# An antibody Fv against a RelE/ParE family toxin

Our target was a bacterial RelE/ParE family toxin from a type II toxin-antitoxin system: MIAIAKQEIFSRNLNVAKKYPVNLTQQAQKDLEQIFDYIAGDSVNNATNFILQLEKKVYALEDFPDRNPLIPENEFFGTDYRHLIYKKYRVVYRIAEKNVFVLRIFHGAKLLNL

Our starting binder was this antibody Fv: VH: QVQLQESGPGLVKPSETLSLTCTVSGFSIKNYNWHWVRQAPGKGLEWLGVIKASGSTDYNTPFTSRLTISVDTSKNQFSLKLSSVTAADTAVYYCAREFLLALSHWGQGTLVTVSS VL: EIVLTQSPDFQSVTPKEKVTITCRASQSVGQNLHWYQQKPDQSPKLLIKHVSLLLSGIPSRFSGSGSGTDFTLTINSLEAEDAATYYCQQSNSAPWTFGQGTKLEIK

Predicted complex (target, then binder):
């Protein structure tokens, strides 16, 4: 099984910036559980699969976290937060001291509450 | 904050039934799977079984005839009954919450000693 | 039943050294392999889920890797607080099973 070795060679050849540890705040963890609960009201299997996929996207922020756009709410809050979007959900995060801090995860139709 | 707390008798006589309750605080028990795991003194972790959100159960093979796991949603609790105990059932018993196929939160554990 | 075999059973380690613990499954568990830390007289704590995903609050010196049947937990610069017993666990199929544990002590 050579898949991991191929990924490492690919990363090395790109001279990629080092990986950023991804940290979910307590509120972001509660957000994931609330999304799970919402979907699980219809189907626990669908909720599990969806959250597993959403988590994979969240942890992929370890690579090039500064590629995702700044959020429009920054003008109001005076912040430099970014987001990624998965399906209809926004993952709002900040980059600080070579770390990614995931602040909120919520449905895009809702207002961001910090 | 999700908190789990085991409760029940710490001493059980051989051939009797070991009965424990896990009280879940800060979190609704619905829509999740709940596990029991035990650890004999000085030994490793042994998975006992799960009660799933659906109400169905899975038990580890050696315990299929002696183990019952049940849930009481009105009290936000789930329970373990292990019948016909012997000294080999002496262990610290943990309740645990499953999230996304991993045991994300654990109770503090309660020692149950099986002795005459 | 899927048997998980950890190596080593015990290791005495100098602080700042790199530590590697392996877990070998008797058949494939896919990505459903998790690592727990248990300090003396404490409950197990989930460190890493799904092979490589660190839980919130877990220091970045911990990492996980592997696939299929062969998995590794790495501590890149051991600290005194890392002295504990480490368990791998699979949730790919019932019954869920744990490895026998690896005890790390500080030299």
């Amino acid at each position: 099984m050579i898949a991991i070795a191929k990924q490492e060679i690919f990363s090395r050849n790109l001279n990629v910036a080092k990986k950023y540890p991804v940290n979910l705040t307590q509120q972001a963890q509660k957000d994931l559980e609330q999304i799970f609960d919402y979907i699980a009201g219809d189907s626990v299997n669908n909720a599990t699969n969806f959250i597993l996929q959403l988590e994979k996207k969240v942890y992929a922020l370890e690579d090039f976290p500064d590629r995702n756009p700044l959020i429009p709410e920054n003008e109001f809050f005076g912040t430099d937060y970014r987001h990624l979007i998965y399906k209809k959900y926004r993952v709002v995060y900040r980059i600080a001291e070579k770390n990614v801090f995931v602040l909120r995860i919520f449905h895009g139709a809702k207002l961001l509450n910090l | 904050q999700v908190q789990l707390q085991e409760s029940g008798p710490g001493l059980v006589k051989p051939s009797e039934t070991l009965s424990l309750t896990c009280t879940v605080s800060g979190f609704s028990i619905k829509n999740y799977n709940w596990h029991w795991v035990r650890q004999a003194p000085g030994k490793g972790l042994e998975w006992l079984g799960v009660i799933k959100a659906s109400g169905s159960t899975d038990y580890n093979t050696p315990f299929t005839s002696r183990l019952t796991i049940s849930v009481d949603t009105s009290k936000n609790q789930f329970s373990l009954k292990l019948s016909s105990v012997t000294a080999a059932d002496t262990a610290v018993y943990y309740c645990a919450r499953e999230f996304l196929l991993a045991l994300s939160h654990w109770g503090q554990g309660t020692l149950v000693t099986v002795s005459s | 039943e899927i048997v998980l075999t950890q190596s080593p059973d015990f290791q005495s380690v100098t602080p700042k050294e790199k530590v590697t613990i392996t877990c070998r499954a008797s058949q494939s568990v896919g990505q459903n392999l998790h690592w727990y830390q248990q300090k003396p007289d404490q409950s197990p704590k989930l460190l890493i889920k799904h092979v490589s995903l660190l839980l919130s609050g877990i220091p970045s010196r911990f990492s996980g890797s592997g696939s299929g049947t062969d998995f590794t937990l790495t501590i890149n610069s051991l600290e005194a607080e890392d002295a504990a017993t480490y368990y791998c666990q699979q949730s790919n199929s019932a019954p869920w099973t744990f490895g026998q544990g690896t005890k790390l002590e500080i030299k």

I'll mark heavy-chain residues with H: and light-chain residues with L:, and leave the toxin's residues bare. Numbering runs sequentially along each chain and follows no antibody scheme. Every structure and outcome here was computed, so these are a model's predictions about binding, with nothing measured.

Let's look at the site, which was mostly helical. One stretch presented the acidic E33 and D37 alongside F36 and A40, and faced the heavy chain. Another ran from T48, I51 and L52, under CDR-H3, to E55, K56 and Y59, beside the light chain. CDR-L2 also reached the toxin's backbone at L24.

In each round, we'll compare a variant with the baseline, meaning the best design up to that point.

## Round 1

We begin with H:Y32N/L:S56R. In CDR-H1, H:Y32 had rested against F36 and D37 and hydrogen-bonded to D37. In CDR-L2, L:S56 had hydrogen-bonded to the backbone of L24.

The pair was predicted to weaken binding. The model couldn't place the variant reliably, so we have no new contacts to inspect. Asparagine may have been too short to stand in for tyrosine, or arginine may have fitted poorly near L24.

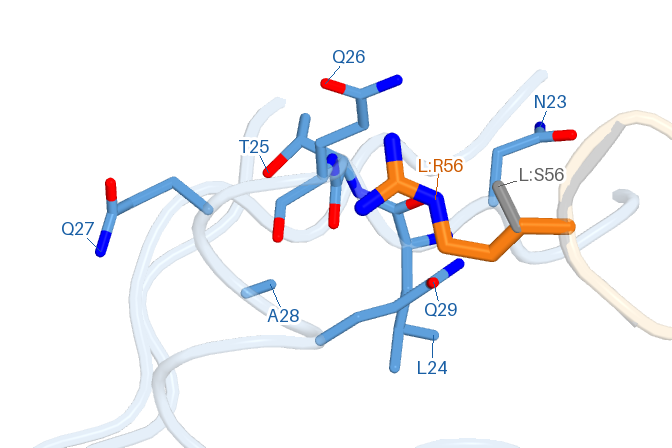
L:S56R is overlaid on the baseline pose near toxin residues N23 to Q29, with the old side chain gray, the new one orange and the toxin's residues blue. Throughout, dashed lines are the polar contacts of just the one model drawn; some don't hold up in repeat predictions, and the text doesn't count them.

## Round 2

Next came H:F99E/H:L100W/L:S56R. In CDR-H3, H:F99 had lain against E33 and F36, and H:L100 against T48, I51 and L52, while L:S56 had bonded to the L24 backbone.

The calculation strongly disfavored this variant and gave no dependable pose. Glutamate near E33 could have been repelled, and tryptophan could have crowded the helix, but we can't separate the edits.

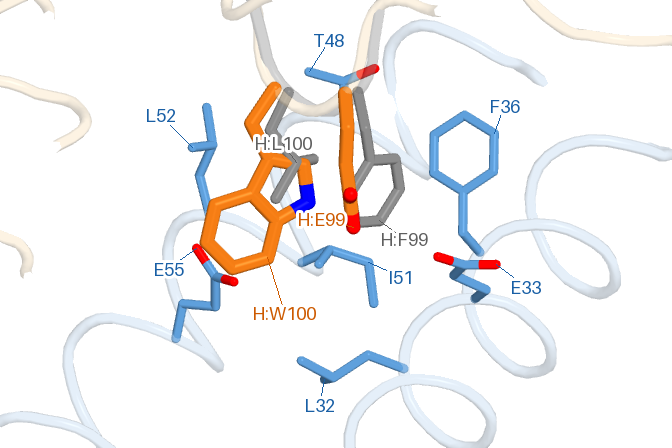
H:F99E/H:L100W is laid onto the baseline pose beside the toxin's E33, F36, T48, I51 and L52.

## Round 3

Now consider H:Y32F/H:A53F/H:R97F. H:Y32 had contacted F36 and hydrogen-bonded to D37, H:A53 in CDR-H2 had just grazed V44, and H:R97 in CDR-H3 had formed a salt bridge with E33.

This design was predicted to bind far more weakly, and its placement was uncertain. Phenylalanine has neither a hydroxyl nor a charge, so plausibly D37 and E33 were left without their polar partners.

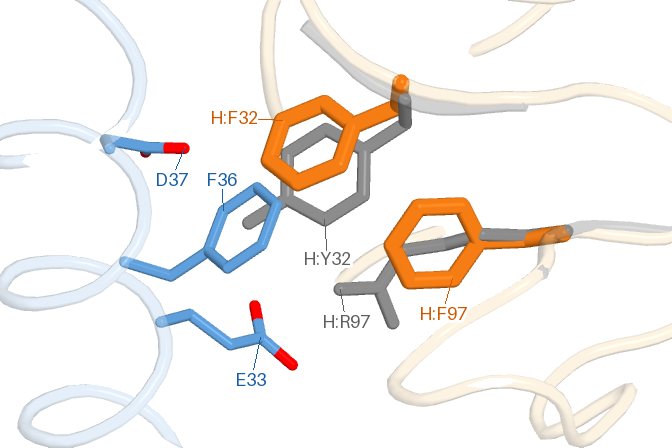
H:Y32F/H:R97F is superimposed on the baseline pose with the toxin's E33, F36 and D37.

## Round 4

H:F99D/H:L100E changed the phenylalanine that had covered E33 and F36, along with the leucine that had met T48, I51 and L52.

The prediction was a large loss of binding, with no trustworthy pose. The likely trouble was that carboxylates are costly to bury against nonpolar side chains, especially with the toxin's own E33 and E55 close by.

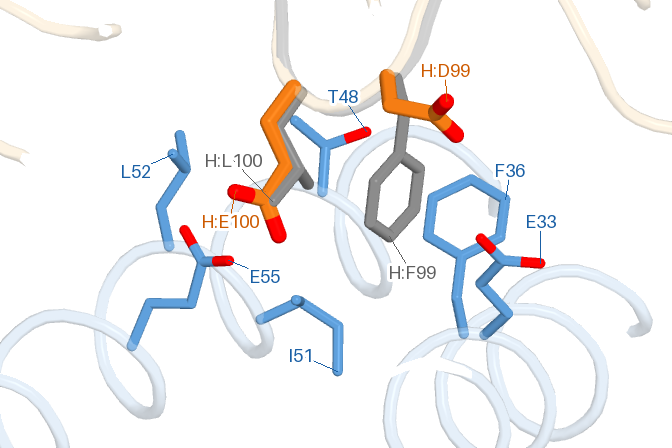
H:F99D/H:L100E is set on the baseline pose among the toxin's E33, F36, I51, L52 and E55.

## Round 5

H:Y32H/H:A53I/L:L53W involved both chains. H:Y32 had engaged F36 and D37, H:A53 had brushed V44, and L:L53 in CDR-L2 had leaned on Y59.

Together, the edits were heavily disfavored by the calculation. No reliable complex emerged, so poor reach by histidine and crowding by either larger side chain remained only guesses.

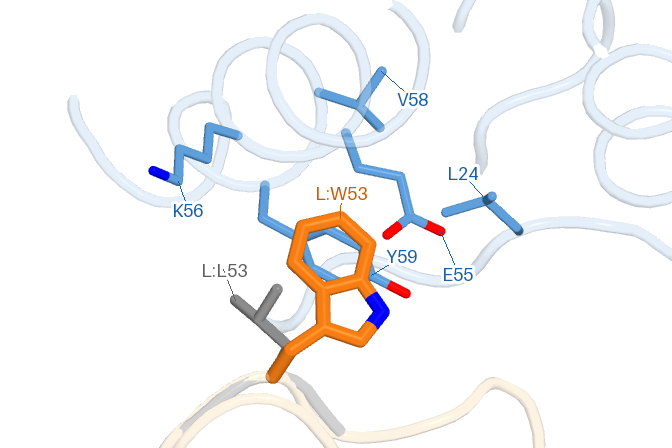
L:L53W is overlaid on the baseline pose near the toxin's E55, K56, V58 and Y59.

## Round 6

What about H:N31M/H:R97H/L:L53R? H:N31 in CDR-H1 had touched A40, H:R97 had paired with E33, and L:L53 had contacted Y59.

Binding was predicted to weaken sharply, and the new contacts couldn't be established. Histidine is shorter than arginine and usually neutral, which made loss of the E33 salt bridge one reasonable suspect.

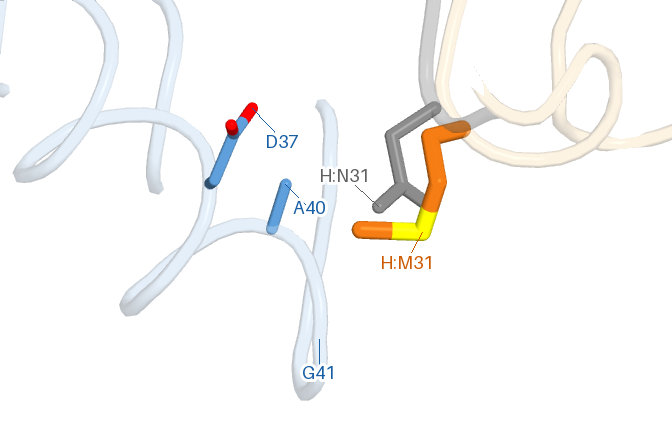
H:N31M appears beside the toxin's D37, A40 and G41.

## Round 7

Here we had a single edit, H:N31Y, at the asparagine that had sat against A40.

The calculation disfavored it and settled on no clear pose. I'd infer that a large ring was hard to accommodate where this loop approached the helix.

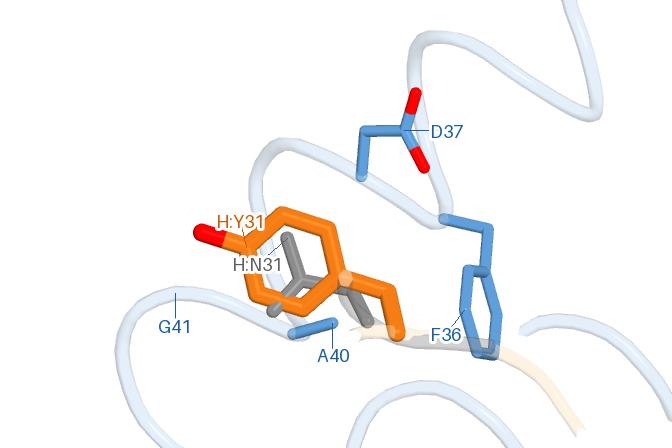
H:N31Y is shown with the toxin's F36, D37, A40 and G41.

## Round 8

L:Q31S/L:N32F/L:S52T altered positions in CDR-L1 and CDR-L2 that had made no consistent contact with the toxin.

The variant was predicted to bind more weakly and couldn't be positioned with confidence. The contacts didn't explain this, although an indirect effect on loop shape was possible.

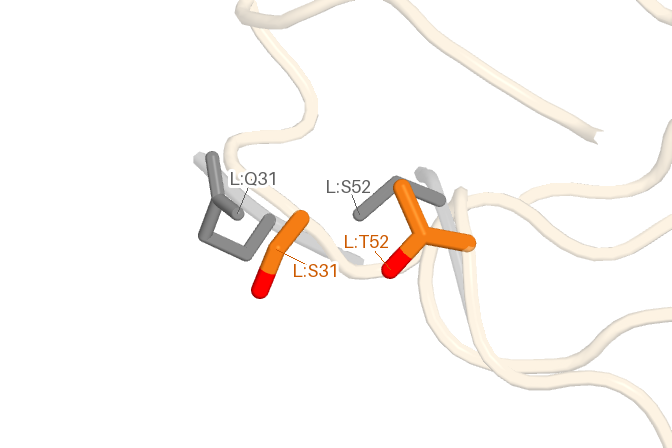
L:Q31S/L:S52T is shown with no toxin residue near enough to draw.

## Round 9

Then came L:L54S/L:A94L. L:L54 in CDR-L2 had hydrogen-bonded to Y59 through its backbone, while L:A94 in CDR-L3 had lacked a steady partner on the toxin.

Predicted binding was essentially unchanged, and the starting design remained the baseline. L:S54 kept the backbone bond, and L:L94 made no lasting contact either. Presumably that bond didn't need the leucine side chain.

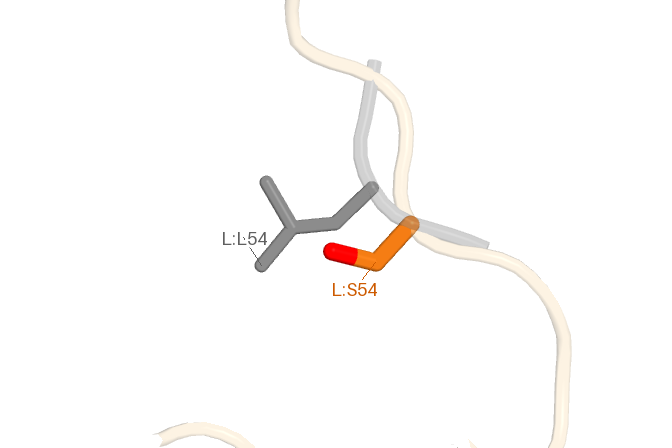
L:L54S is seen up close, with no toxin residue within drawing range.

## Round 10

Take H:F99G/L:L53I. The ring of H:F99 had pressed against E33 and F36, and L:L53 had met Y59.

These edits were predicted to weaken binding greatly, and the pose was unresolved. Glycine removes the ring and loosens the backbone, which seemed the likelier cause, though the branching of isoleucine may also have mattered.

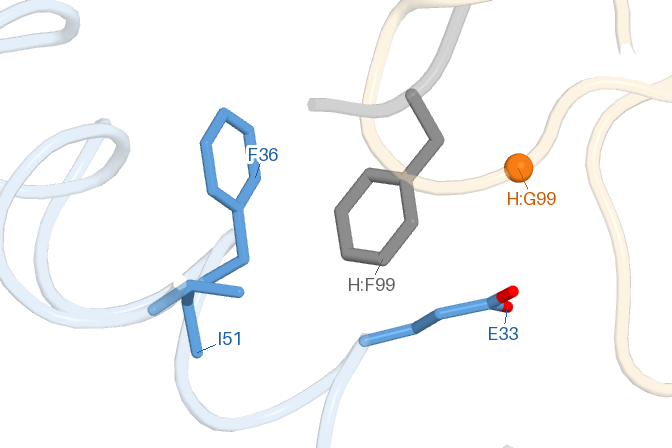
H:F99G is drawn with the toxin's E33, F36 and I51.

## Round 11

L:L54E returned, on its own, to the residue whose backbone had bonded to Y59.

It was disfavored by the calculation, with no secure placement on the toxin. Since serine had been tolerated here, the added charge was a more plausible cause than the missing leucine, but no contact confirmed that.

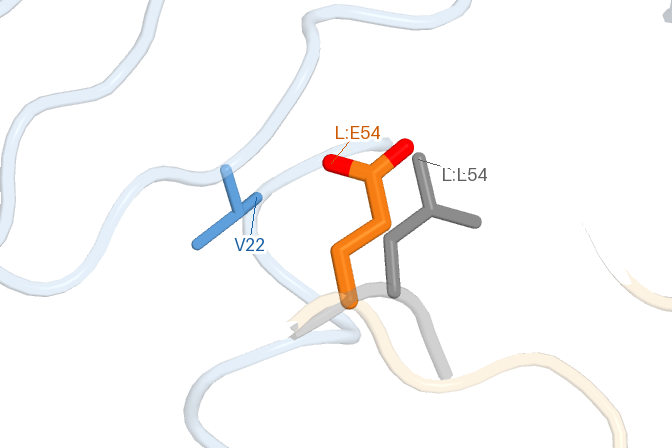
L:L54E is shown near the toxin's V22.

## Round 12

Now we have H:R97Y/H:L100F/L:L53G. H:R97 had formed the salt bridge to E33, H:L100 had covered T48, I51 and L52, and L:L53 had rested on Y59.

Much weaker binding was predicted, without a pose we could interpret. A lost charge, extra bulk in CDR-H3 and a missing side chain at Y59 could each have contributed.

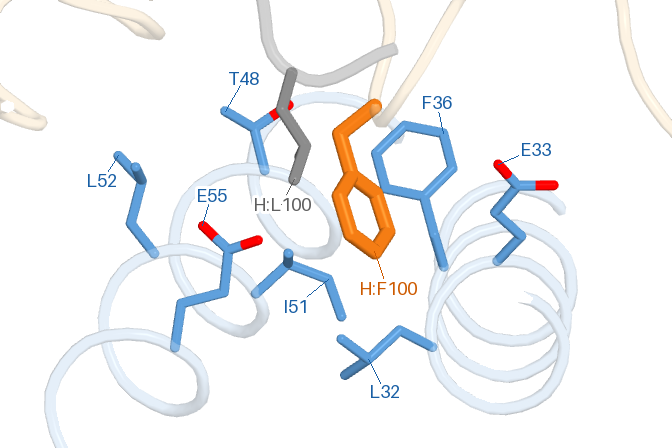
H:L100F appears among toxin residues including F36, T48, I51 and L52.

## Round 13

L:L53M changed only the leucine that had lain against Y59.

This edit was predicted to strengthen binding greatly, and the variant became the baseline. L:M53 still contacted Y59, and across the interface H:N31 gained a contact with V44. Perhaps the flexible, unbranched methionine let the whole Fv settle better, although such modest contact changes didn't fully explain so large an effect.

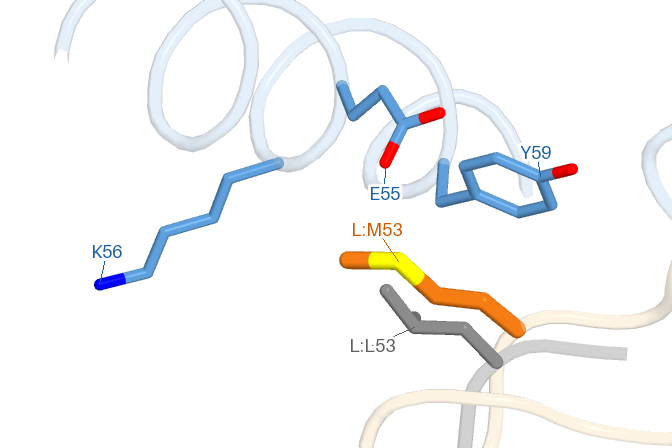
L:L53M is shown beside the toxin's E55, K56 and Y59.

## Round 14

With L:M53 carried forward, the next edit was H:Y32R. In this baseline, the tyrosine had touched F36 and hydrogen-bonded to D37.

The calculation had no real preference, so the baseline kept its tyrosine. H:R32 formed salt bridges with E33 and D37 and retained the F36 contact. Elsewhere, H:L100 reached F36 and L:M53 reached K56, while H:N31 lost V44. The cost of stripping water from the charges may have offset the new salt bridges.

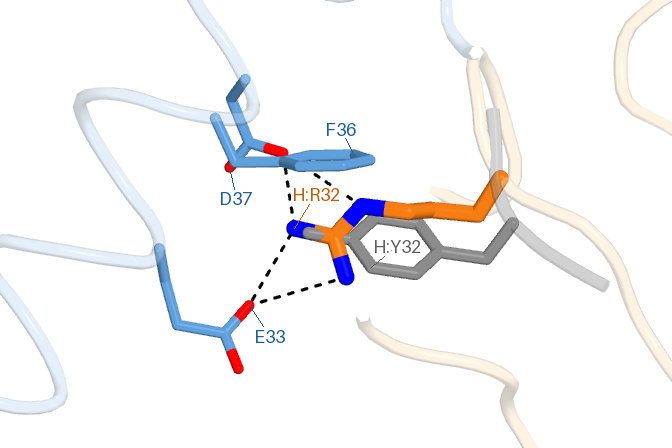
H:Y32R is drawn with the toxin's E33, F36 and D37.

## Round 15

Consider H:L100V/L:Q31E. In the baseline, H:L100 had contacted T48, I51, L52 and E55, whereas L:Q31 in CDR-L1 had had no regular toxin partner.

The variant was predicted to bind far more tightly, and both edits entered the baseline. H:V100 confined itself to I51 and L52, and L:E31 formed a salt bridge with K56. New packing also appeared between H:Y32 and D37, H:F99 and I51, and L:M53 and K56, though H:N31 lost V44.

The smaller valine may have let its neighbors move closer, while glutamate complemented a positive charge on the toxin. Since they came together, neither could take the credit alone.

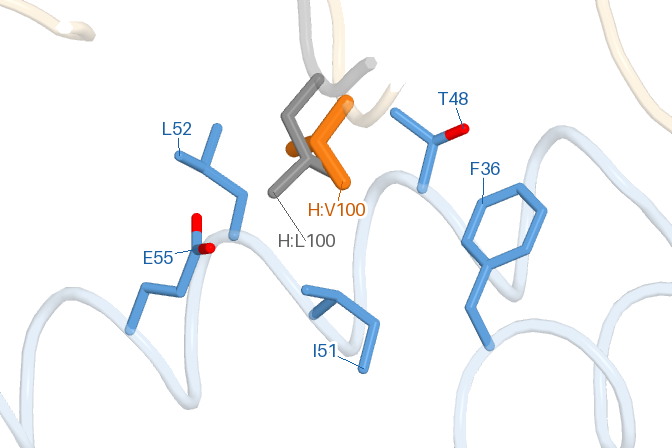
H:L100V is shown with the toxin's F36, T48, I51, L52 and E55.

## Round 16

L:M53Y/L:L55Q/L:S56V lay entirely within CDR-L2. L:M53 had contacted E55, K56 and Y59, and L:L55 had skimmed Q29. L:S56 had rested on L24 and hydrogen-bonded to the backbones of L24 and Q26.

The calculation favored this combination, making it the baseline. L:Y53 lay against E55 and Y59, L:Q55 only grazed Y59, and L:V56 nestled against L24, T25, Q26 and Q29. In the heavy chain, H:N31 and H:A53 gained packing with V44, as did H:L101 with L52. H:Y32 lost its packing against D37 but kept the hydrogen bond.

Valine's broader contact may have outweighed serine's hydrogen bonds, and tyrosine may have suited the aromatic Y59, but none of these edits was tested alone.

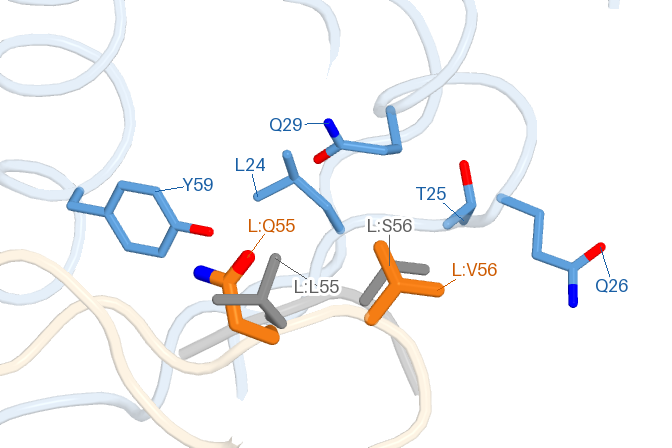
L:L55Q/L:S56V appears with the toxin's L24, T25, Q26, Q29 and Y59.

## What this toxin wanted from a binder

The best design overall carried H:L100V/L:Q31E/L:L53Y/L:L55Q/L:S56V and was predicted to bind far more tightly than the start, with a confidently modelled interface.

Here is its sequence: VH: QVQLQESGPGLVKPSETLSLTCTVSGFSIKNYNWHWVRQAPGKGLEWLGVIKASGSTDYNTPFTSRLTISVDTSKNQFSLKLSSVTAADTAVYYCAREFVLALSHWGQGTLVTVSS VL: EIVLTQSPDFQSVTPKEKVTITCRASQSVGENLHWYQQKPDQSPKLLIKHVSYLQVGIPSRFSGSGSGTDFTLTINSLEAEDAATYYCQQSNSAPWTFGQGTKLEIK

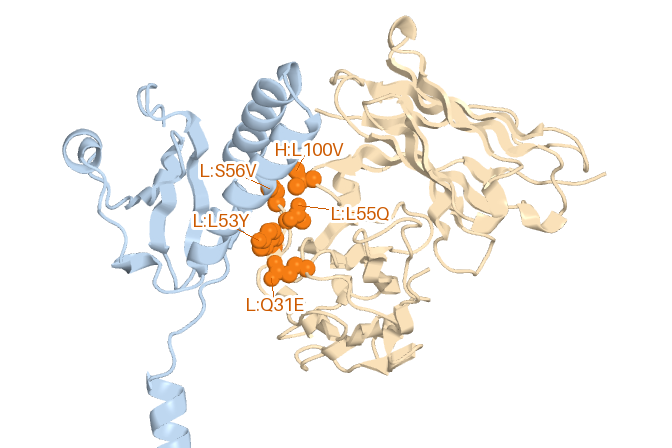
The whole final complex is shown with the toxin pale blue, the binder pale orange and the side chains that differ from the start as orange spheres.

So what should you take away? Around E33, F36 and D37, the predictions favored keeping a positive charge at H:R97, an aromatic ring at H:F99 and a long hydrogen-bond donor at H:32, where tyrosine and arginine fared alike. Over I51 and L52, they favored a compact nonpolar residue, with H:V100 supported by H:L101 and L:H50.

On the light chain, the clearest predicted gain from a single edit was methionine at L:53, against Y59. Tyrosine there was favored in combination with L:Q55 and with L:V56, which covered the surface around L24. The framework residue L:K49 paired with E55, the L:L54 backbone bonded to Y59, and L:S60 touched P21. An acid at L:31 belonged to a strongly favored pair, though its bridge to K56 wasn't among the final model's main contacts.

The predictions argued against tyrosine at H:31 and glutamate at L:54, each tested alone. From combined edits, and so less certainly, they argued against acids at H:99 and H:100, glycine at H:99, large rings at H:100, arginine at L:56 and giving up the salt bridge from H:R97 to E33.